Side-chain edits in a minibinder against a DUF4384 protein

The starting design is a 71-residue minibinder that sets two strands, a loop and a helix against a DUF4384 domain-containing protein from Pseudomonadota. Every structure described here, and every gain, loss or lack of change in affinity, is a computed estimate and not a measurement.

Target sequence: MKHAPLALLLVVAGCAAAPPPKPAAAPPPPPPPPGLGRLIGQSAAGVTALLGAASLDRSEGPARQMQFIRPPCVLDVFLYPATSGAVVVRTAAARKPDGSRMDPGTCLGLIVPARPF

Starting design: GSHEYGELEYKGKKYKAEYREEDGKPYLDLYEQSPANPSSWKKVATIEVNPAEEDFNEKAKEKFKKVIDNQ

The two are predicted to dock like this:
């Protein structure tokens, strides 16, 4: 005769608190615009090393504009403070000599010194 | 209009490349310098290009060398 007394054992399964979910990794930074990988993130000195002297170089507040007037196009390079405090290229814009818009990556490729080609 | 892009020396000859667009497409024209007359240039090739490519210069040189080597 096997009689177990009714012992209602409430096992509180302590869900050991799962460790908090790992914070999601920050999303990767967006890729540079097409053809601008050599410019984005550069200092003003890096831009000068790549393109030579700017035709116009001015600052207004925290922003800096370096403009390169060349026979095939005009390239405007815009620099802003990064979180590090370094002033770096954030964007560029280009136009043809007639004033129409041009892809800034195409303009960059044409005005980077190509000698020897 | 067209604009000088750069110069190439290959197999003892001098070339220059000129950039132009046609129907919104970018091209380089290659001119060979006459050995007898340094001011005389003859167009010997045209290639379609993409100047926005980071290796555009090297790709253009290699295409032109292939064209020169095949003629």
């Amino acid at each position: 005769m096997k009689h177990a007394p009714l012992a209602l054992l409430l096992v509180v399964a302590g869900c050991a608190a799962a460790p908090p979910p790992k914070p999601a990794a920050a999303p990767p930074p967006p890729p540079p615009p097409p053809g601008l990988g050599r410019l984005i993130g550069q200092s003003a000195a890096g831009v000068t090393a790549l393109l030579g002297a700017a035709s116009l170089d001015r600052s207004e507040g925290p922003a800096r504009q370096m403009q390169f007037i060349r026979p095939p196009c005009v390239l405007d390079v815009f620099l802003y403070p990064a979180t590090s405090g370094a002033v770096v290229v954030r964007t560029a814009a280009a136009r043809k000599p007639d004033g129409s818009r041009m892809d800034p990556g195409t303009c960059l490729g044409l005005i980077v010194p190509a000698r020897p080609f | 209009g067209s604009h000088e892009y750069g110069e190439l020396e290959y197999k003892g000859k001098k070339y220059k490349a000129e950039y132009r667009e046609e129907d919104g497409k970018p091209y380089l024209d290659l001119y060979e310098q006459s050995p007898a007359n340094p001011s005389s240039w003859k167009k010997v090739a045209t290639i379609e290009v993409n100047p926005a490519e980071e290796d555009f210069n090297e790709k253009a040189k290699e295409k032109f060398k292939k064209v020169i080597d095949n003629q």

Binder residues Tyr5, Leu8 and Ala17 on the strands, and Ala60, Lys61 and Phe64 on the helix, gather around target Phe117. Tyr5 also meets target Leu110 and Ala114. The binder's Tyr19, Pro51, Ala52 and Phe56 cover a helical patch made of target Gly105, Thr106, Gly109 and Leu110. Elsewhere, binder His3 rests on target Pro71 and Pro72, binder Glu54 lies against target Arg38, and binder Glu21 forms a salt bridge with target Lys96. Each mutant is built from and compared with the template, the best design so far.

The first mutant changes Ala52 to Asp, and predicted affinity falls sharply. In the binder's loop, alanine fits against target Gly105. A glycine surface allows close approach, which probably leaves little room for a carboxylate and the water it needs. The mutant cannot be placed reliably on the target, so its own contacts are unknown.

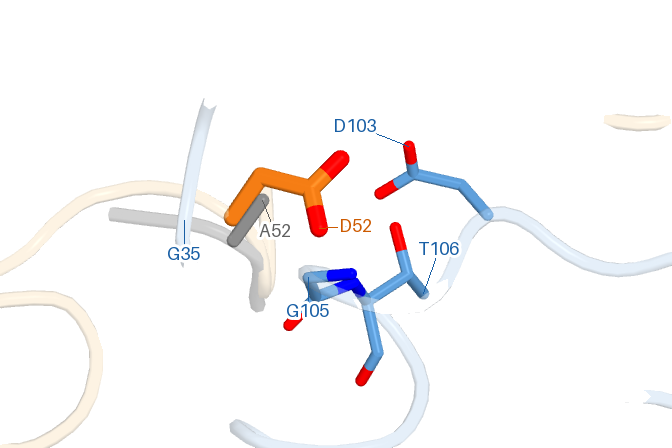
Ala52 to Asp, overlaid on the template's pose, with the old side chain gray, the new one orange and target Gly35, Asp103, Gly105 and Thr106 blue. The close-ups each come from a single predicted structure, whose polar contacts are dashed; the description keeps to bonds found in a majority of the models.

Changing His3 to Ile together with Phe64 to Arg gives a lower predicted affinity. On the first strand, Ile3 keeps target Pro72 but loses Pro71, while on the helix Arg64 gives up the contact with target Phe117. Binder Lys61 leaves that ring too, and new hydrogen bonds to the backbone of target Gly35 and Gly109 evidently do not compensate. Poorer hydrophobic cover for Phe117 is a plausible cause, but either edit could be responsible.

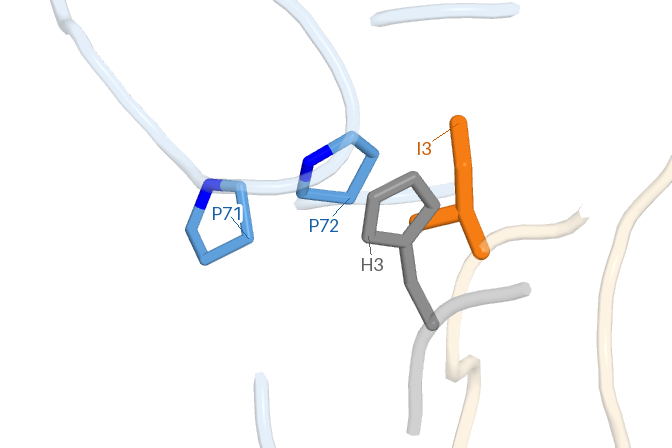
His3 to Ile, beside target Pro71 and Pro72.

The mutant combining Ser2 to Arg and Lys61 to Val is expected to be a stronger binder. Loop position 2 makes no lasting contact with either side chain. On the helix, lysine meets only target Phe117, whereas valine meets Pro116 as well, and binder Asn57 now reaches target Ala114. A compact hydrocarbon should suit these nonpolar rings, although the pairing prevents crediting valine alone. Both edits enter the template.

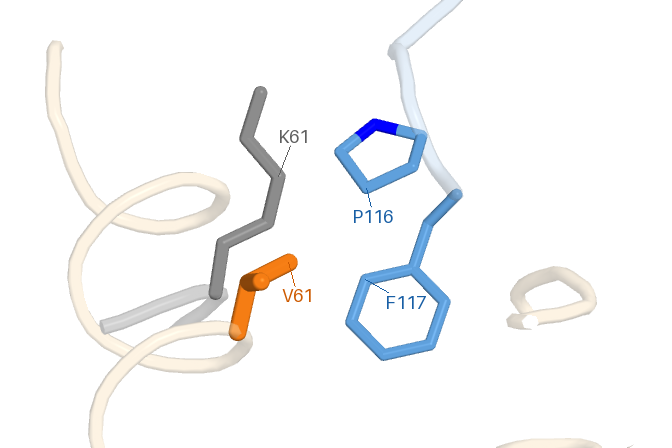
Lys61 to Val, beside target Pro116 and Phe117.

With Asn57 to Ala, predicted affinity rises. This helix position trades its contact with target Ala114 for Pro116 and Phe117, and binder Glu58 and Ala60 settle against Pro116 and Phe117, respectively. Alanine favors helices and has no amide to bury, so it probably lets this face draw closer to the target's tail. The edit is kept.

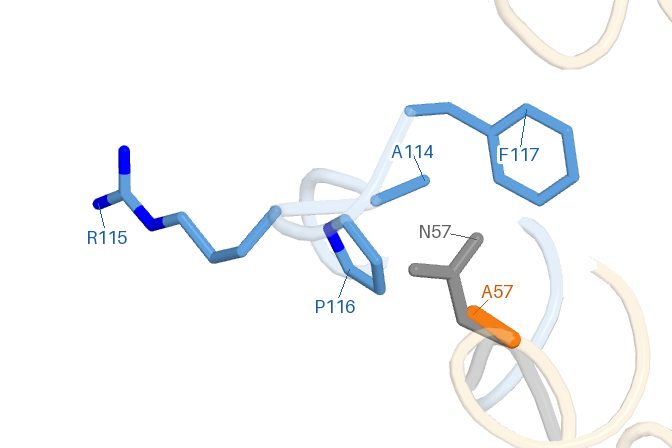
Asn57 to Ala, with target Ala114, Arg115, Pro116 and Phe117.

Next comes Pro26 to His, for which predicted affinity is higher. Proline, in the binder's third strand, has no consistent target contact, and histidine only grazes target Thr106, so the contacts explain little. Proline restricts the backbone and lacks an amide hydrogen, and removing it may suit the strand. His26 joins the template.

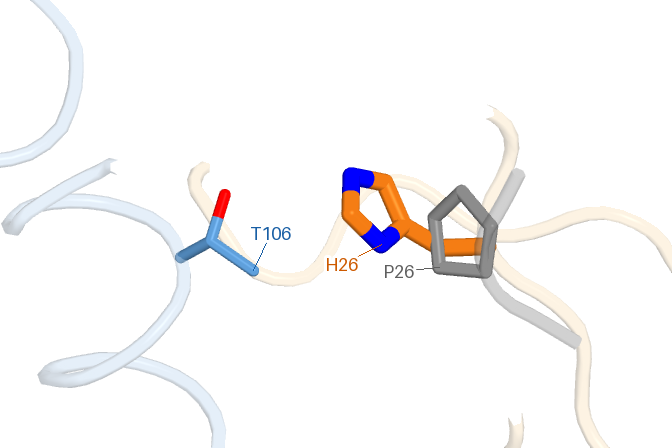
Pro26 to His, near target Thr106.

When Gly6 to Met is paired with Ala52 to Tyr, predicted affinity is far lower. The binder takes up a different pose. Strand position 6 moves from the fringe of target Phe117 to target Pro34. Position 52 leaves target Gly105 to lie against Lys96, Met102 and Leu110 and to hydrogen bond with the backbone of Pro72. The added bulk at one or both sites may be incompatible with the original fit. New contacts need not mean a better interface.

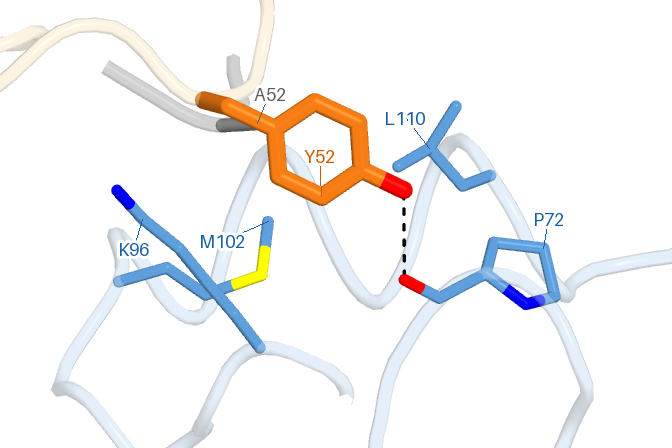
Ala52 to Tyr, with the template overlaid on the mutant's pose, among target Pro72, Lys96, Met102 and Leu110.

The Pro51 to Asp mutant is expected to be a much weaker binder. The loop proline nestles against target Thr106, Gly109 and Leu110, while the mutant has no dependable placement. Aspartate presumably removes both a nonpolar surface and a restraint on the loop, and brings charge to an uncharged patch.

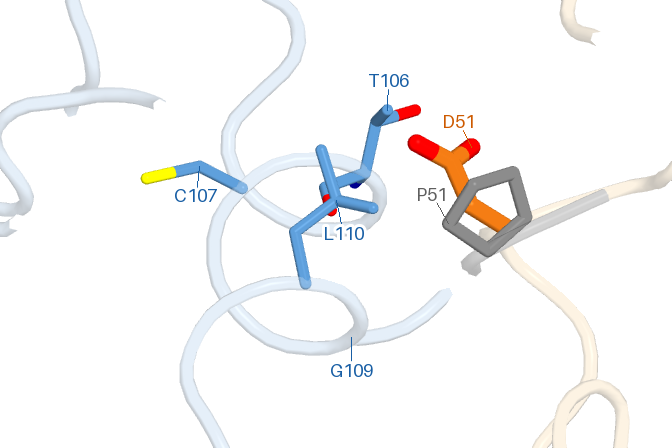
Pro51 to Asp, overlaid on the template's pose, with target Thr106, Cys107, Gly109 and Leu110.

Changing Ala60 to Arg makes predicted affinity fall steeply. Alanine sits against target Phe117, but arginine reaches to Ala114 instead. Nearby contacts shift, with binder Ala57 exchanging target Pro116 for Val112 and binder Tyr5 losing Ala114. Target Arg38 leaves binder Glu54 and forms a salt bridge with binder Glu58. The long side chain probably disrupts a close fit that the new ion pair cannot replace.

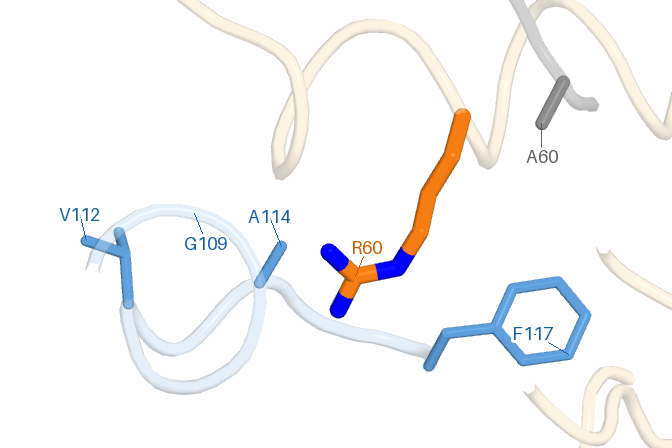
Ala60 to Arg, with target Gly109, Val112, Ala114 and Phe117.

For Tyr19 to Leu, predicted affinity is lower. This second-strand position keeps target Leu110 and adds Pro72. Binder His3 and Tyr5 gain hydrogen bonds to target Pro71 and Arg115, respectively, while Tyr5 loses target Ala114. These changes do not clearly account for the decline.

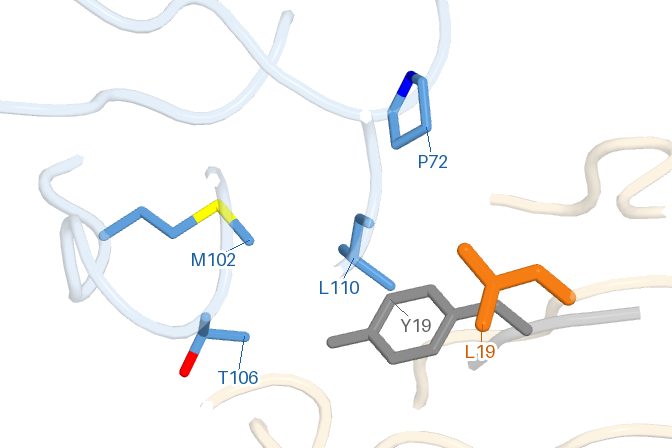
Tyr19 to Leu, with target Pro72, Met102, Thr106 and Leu110.

A mutant carrying Glu21 to Arg and Ala52 to Asp has a much lower predicted affinity. No trustworthy pose emerges. The first edit puts a positive charge on the second strand where glutamate pairs with target Lys96, and the second replaces the alanine facing target Gly105. Because Asp52 is very damaging alone, this result cannot establish the value of the salt bridge.

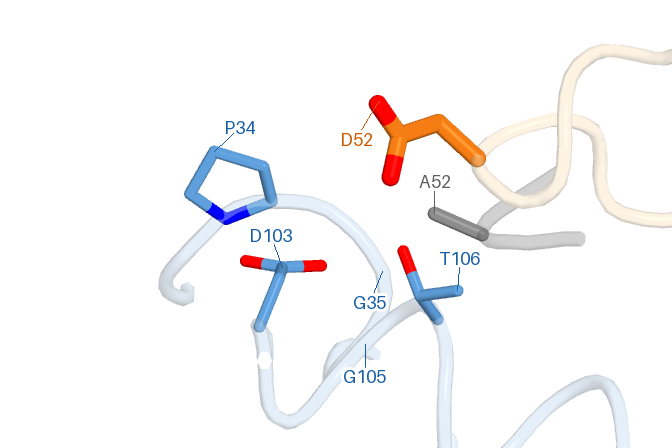
Ala52 to Asp, overlaid on the template's pose, with target Pro34, Gly35, Asp103, Gly105 and Thr106.

With Ala57 to Glu, predicted affinity falls a long way. Glutamate still touches target Phe117, but binder positions 57, 58 and 61 all lose target Pro116, and binder Ala60 loses Phe117. Since asparagine also fares worse than alanine, a small nonpolar residue here seems to let its helix neighbors reach the target.

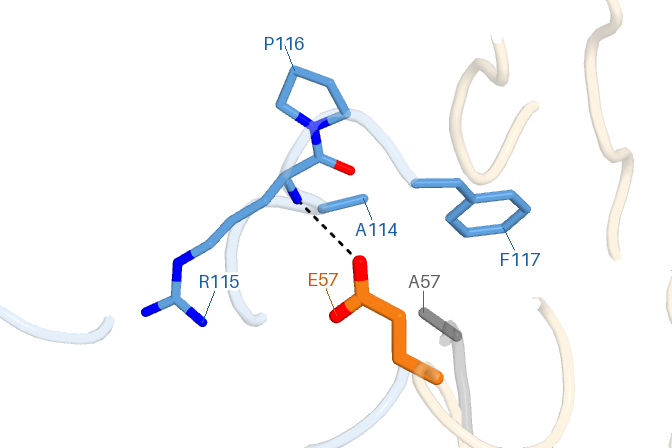
Ala57 to Glu, with target Ala114, Arg115, Pro116 and Phe117.

Changing His26 to Ser leaves predicted affinity about the same. Both side chains merely brush target Thr106, and small contact shifts at binder His3 and Tyr5 have no evident net effect. This supports the idea that the earlier gain comes from removing proline. The template retains His26.

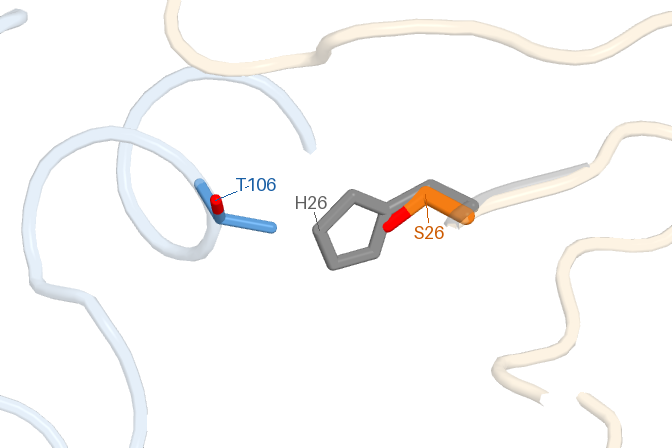
His26 to Ser, near target Thr106.

The Tyr19 to Val mutant has an essentially unchanged predicted affinity. Valine preserves the contact with target Leu110, although binder Ala60 loses target Phe117. An aromatic ring is therefore apparently unnecessary. Tyrosine and valine both favor strands more than leucine does, which might explain the pattern. Tyr19 stays in the template.

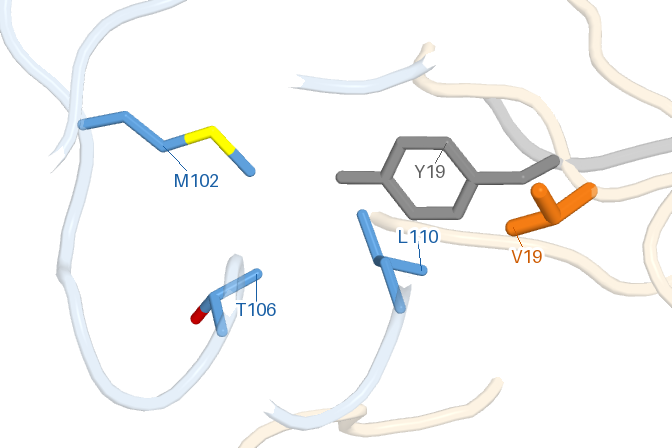
Tyr19 to Val, with target Met102, Thr106 and Leu110.

With Tyr5 to Trp, the design is expected to be a far weaker binder. From the first strand, tyrosine spans target Leu110, Ala114 and Phe117. Tryptophan keeps the first two and hydrogen bonds to the Leu110 backbone, but loses Phe117. Binder Ala57 and Glu58 also part from target Pro116, and binder Ala60 from Phe117, suggesting that the larger ring unsettles the target's tail.

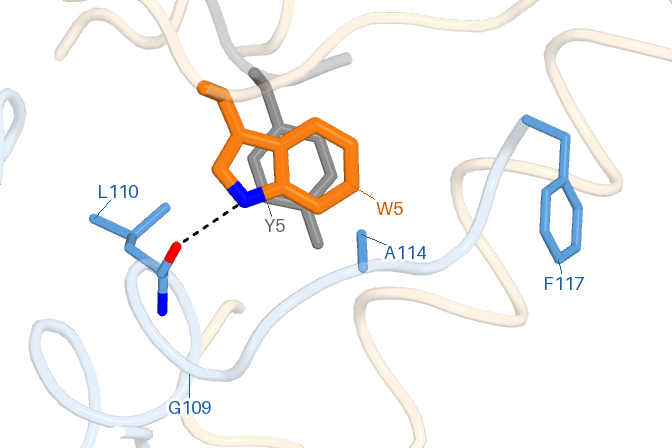
Tyr5 to Trp, with target Gly109, Leu110, Ala114 and Phe117.

Combining Glu54 to Val with Phe56 to Met lowers predicted affinity greatly. In the template, the loop glutamate lies against target Arg38 and the helix phenylalanine covers target Gly109. The edits remove a complementary charge and a flat ring suited to a glycine surface. Either loss could matter, and the mutant's position is too uncertain to reveal new contacts.

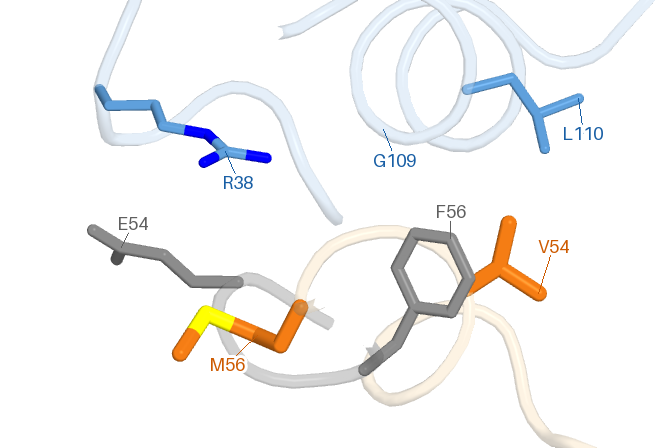
Glu54 to Val and Phe56 to Met, overlaid on the template's pose, with target Arg38, Gly109 and Leu110.

For Leu28 to Phe, predicted affinity holds roughly steady. Leucine, on the third strand, only skims target Phe117, whereas phenylalanine makes fuller contact. That ring may already be adequately enclosed, and the edit is not carried forward.

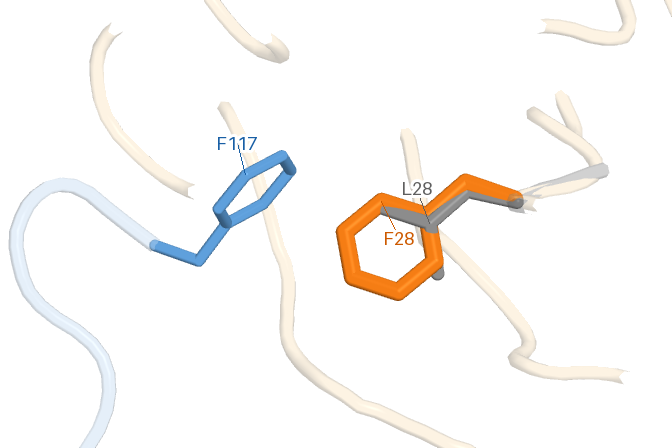
Leu28 to Phe, beside target Phe117.

The best design overall carries Ser2 to Arg, Pro26 to His, Asn57 to Ala and Lys61 to Val. Its predicted affinity is far higher than that of the starting design, and its interface is modelled with confidence.

Final design: GRHEYGELEYKGKKYKAEYREEDGKHYLDLYEQSPANPSSWKKVATIEVNPAEEDFAEKAVEKFKKVIDNQ

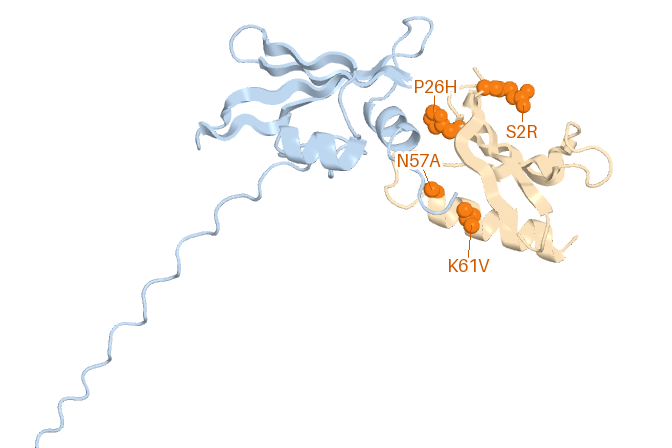
The final complex, with the target pale blue, the binder pale orange and the side chains that differ from the start as orange spheres.

Against this target, the predictions favor a close, largely nonpolar fit around Pro116 and Phe117. On the binder's helix, that means small alanines at 57 and 60, with Val61 and Phe64 supported less directly by paired edits. On its strands, they favor tyrosine over tryptophan at 5, tyrosine or valine over leucine at 19, and histidine or serine over proline at 26. The target's helical patch from Gly105 to Leu110 is best served by the binder's compact Pro51 and Ala52. Binder Phe56, Glu21 and Glu54 are sensible to retain, the glutamates facing target Lys96 and Arg38, although none is tested alone. Above all, the predictions argue against charged side chains at binder positions 51, 52, 57 and 60, and against bulk that gains one contact while displacing its neighbors.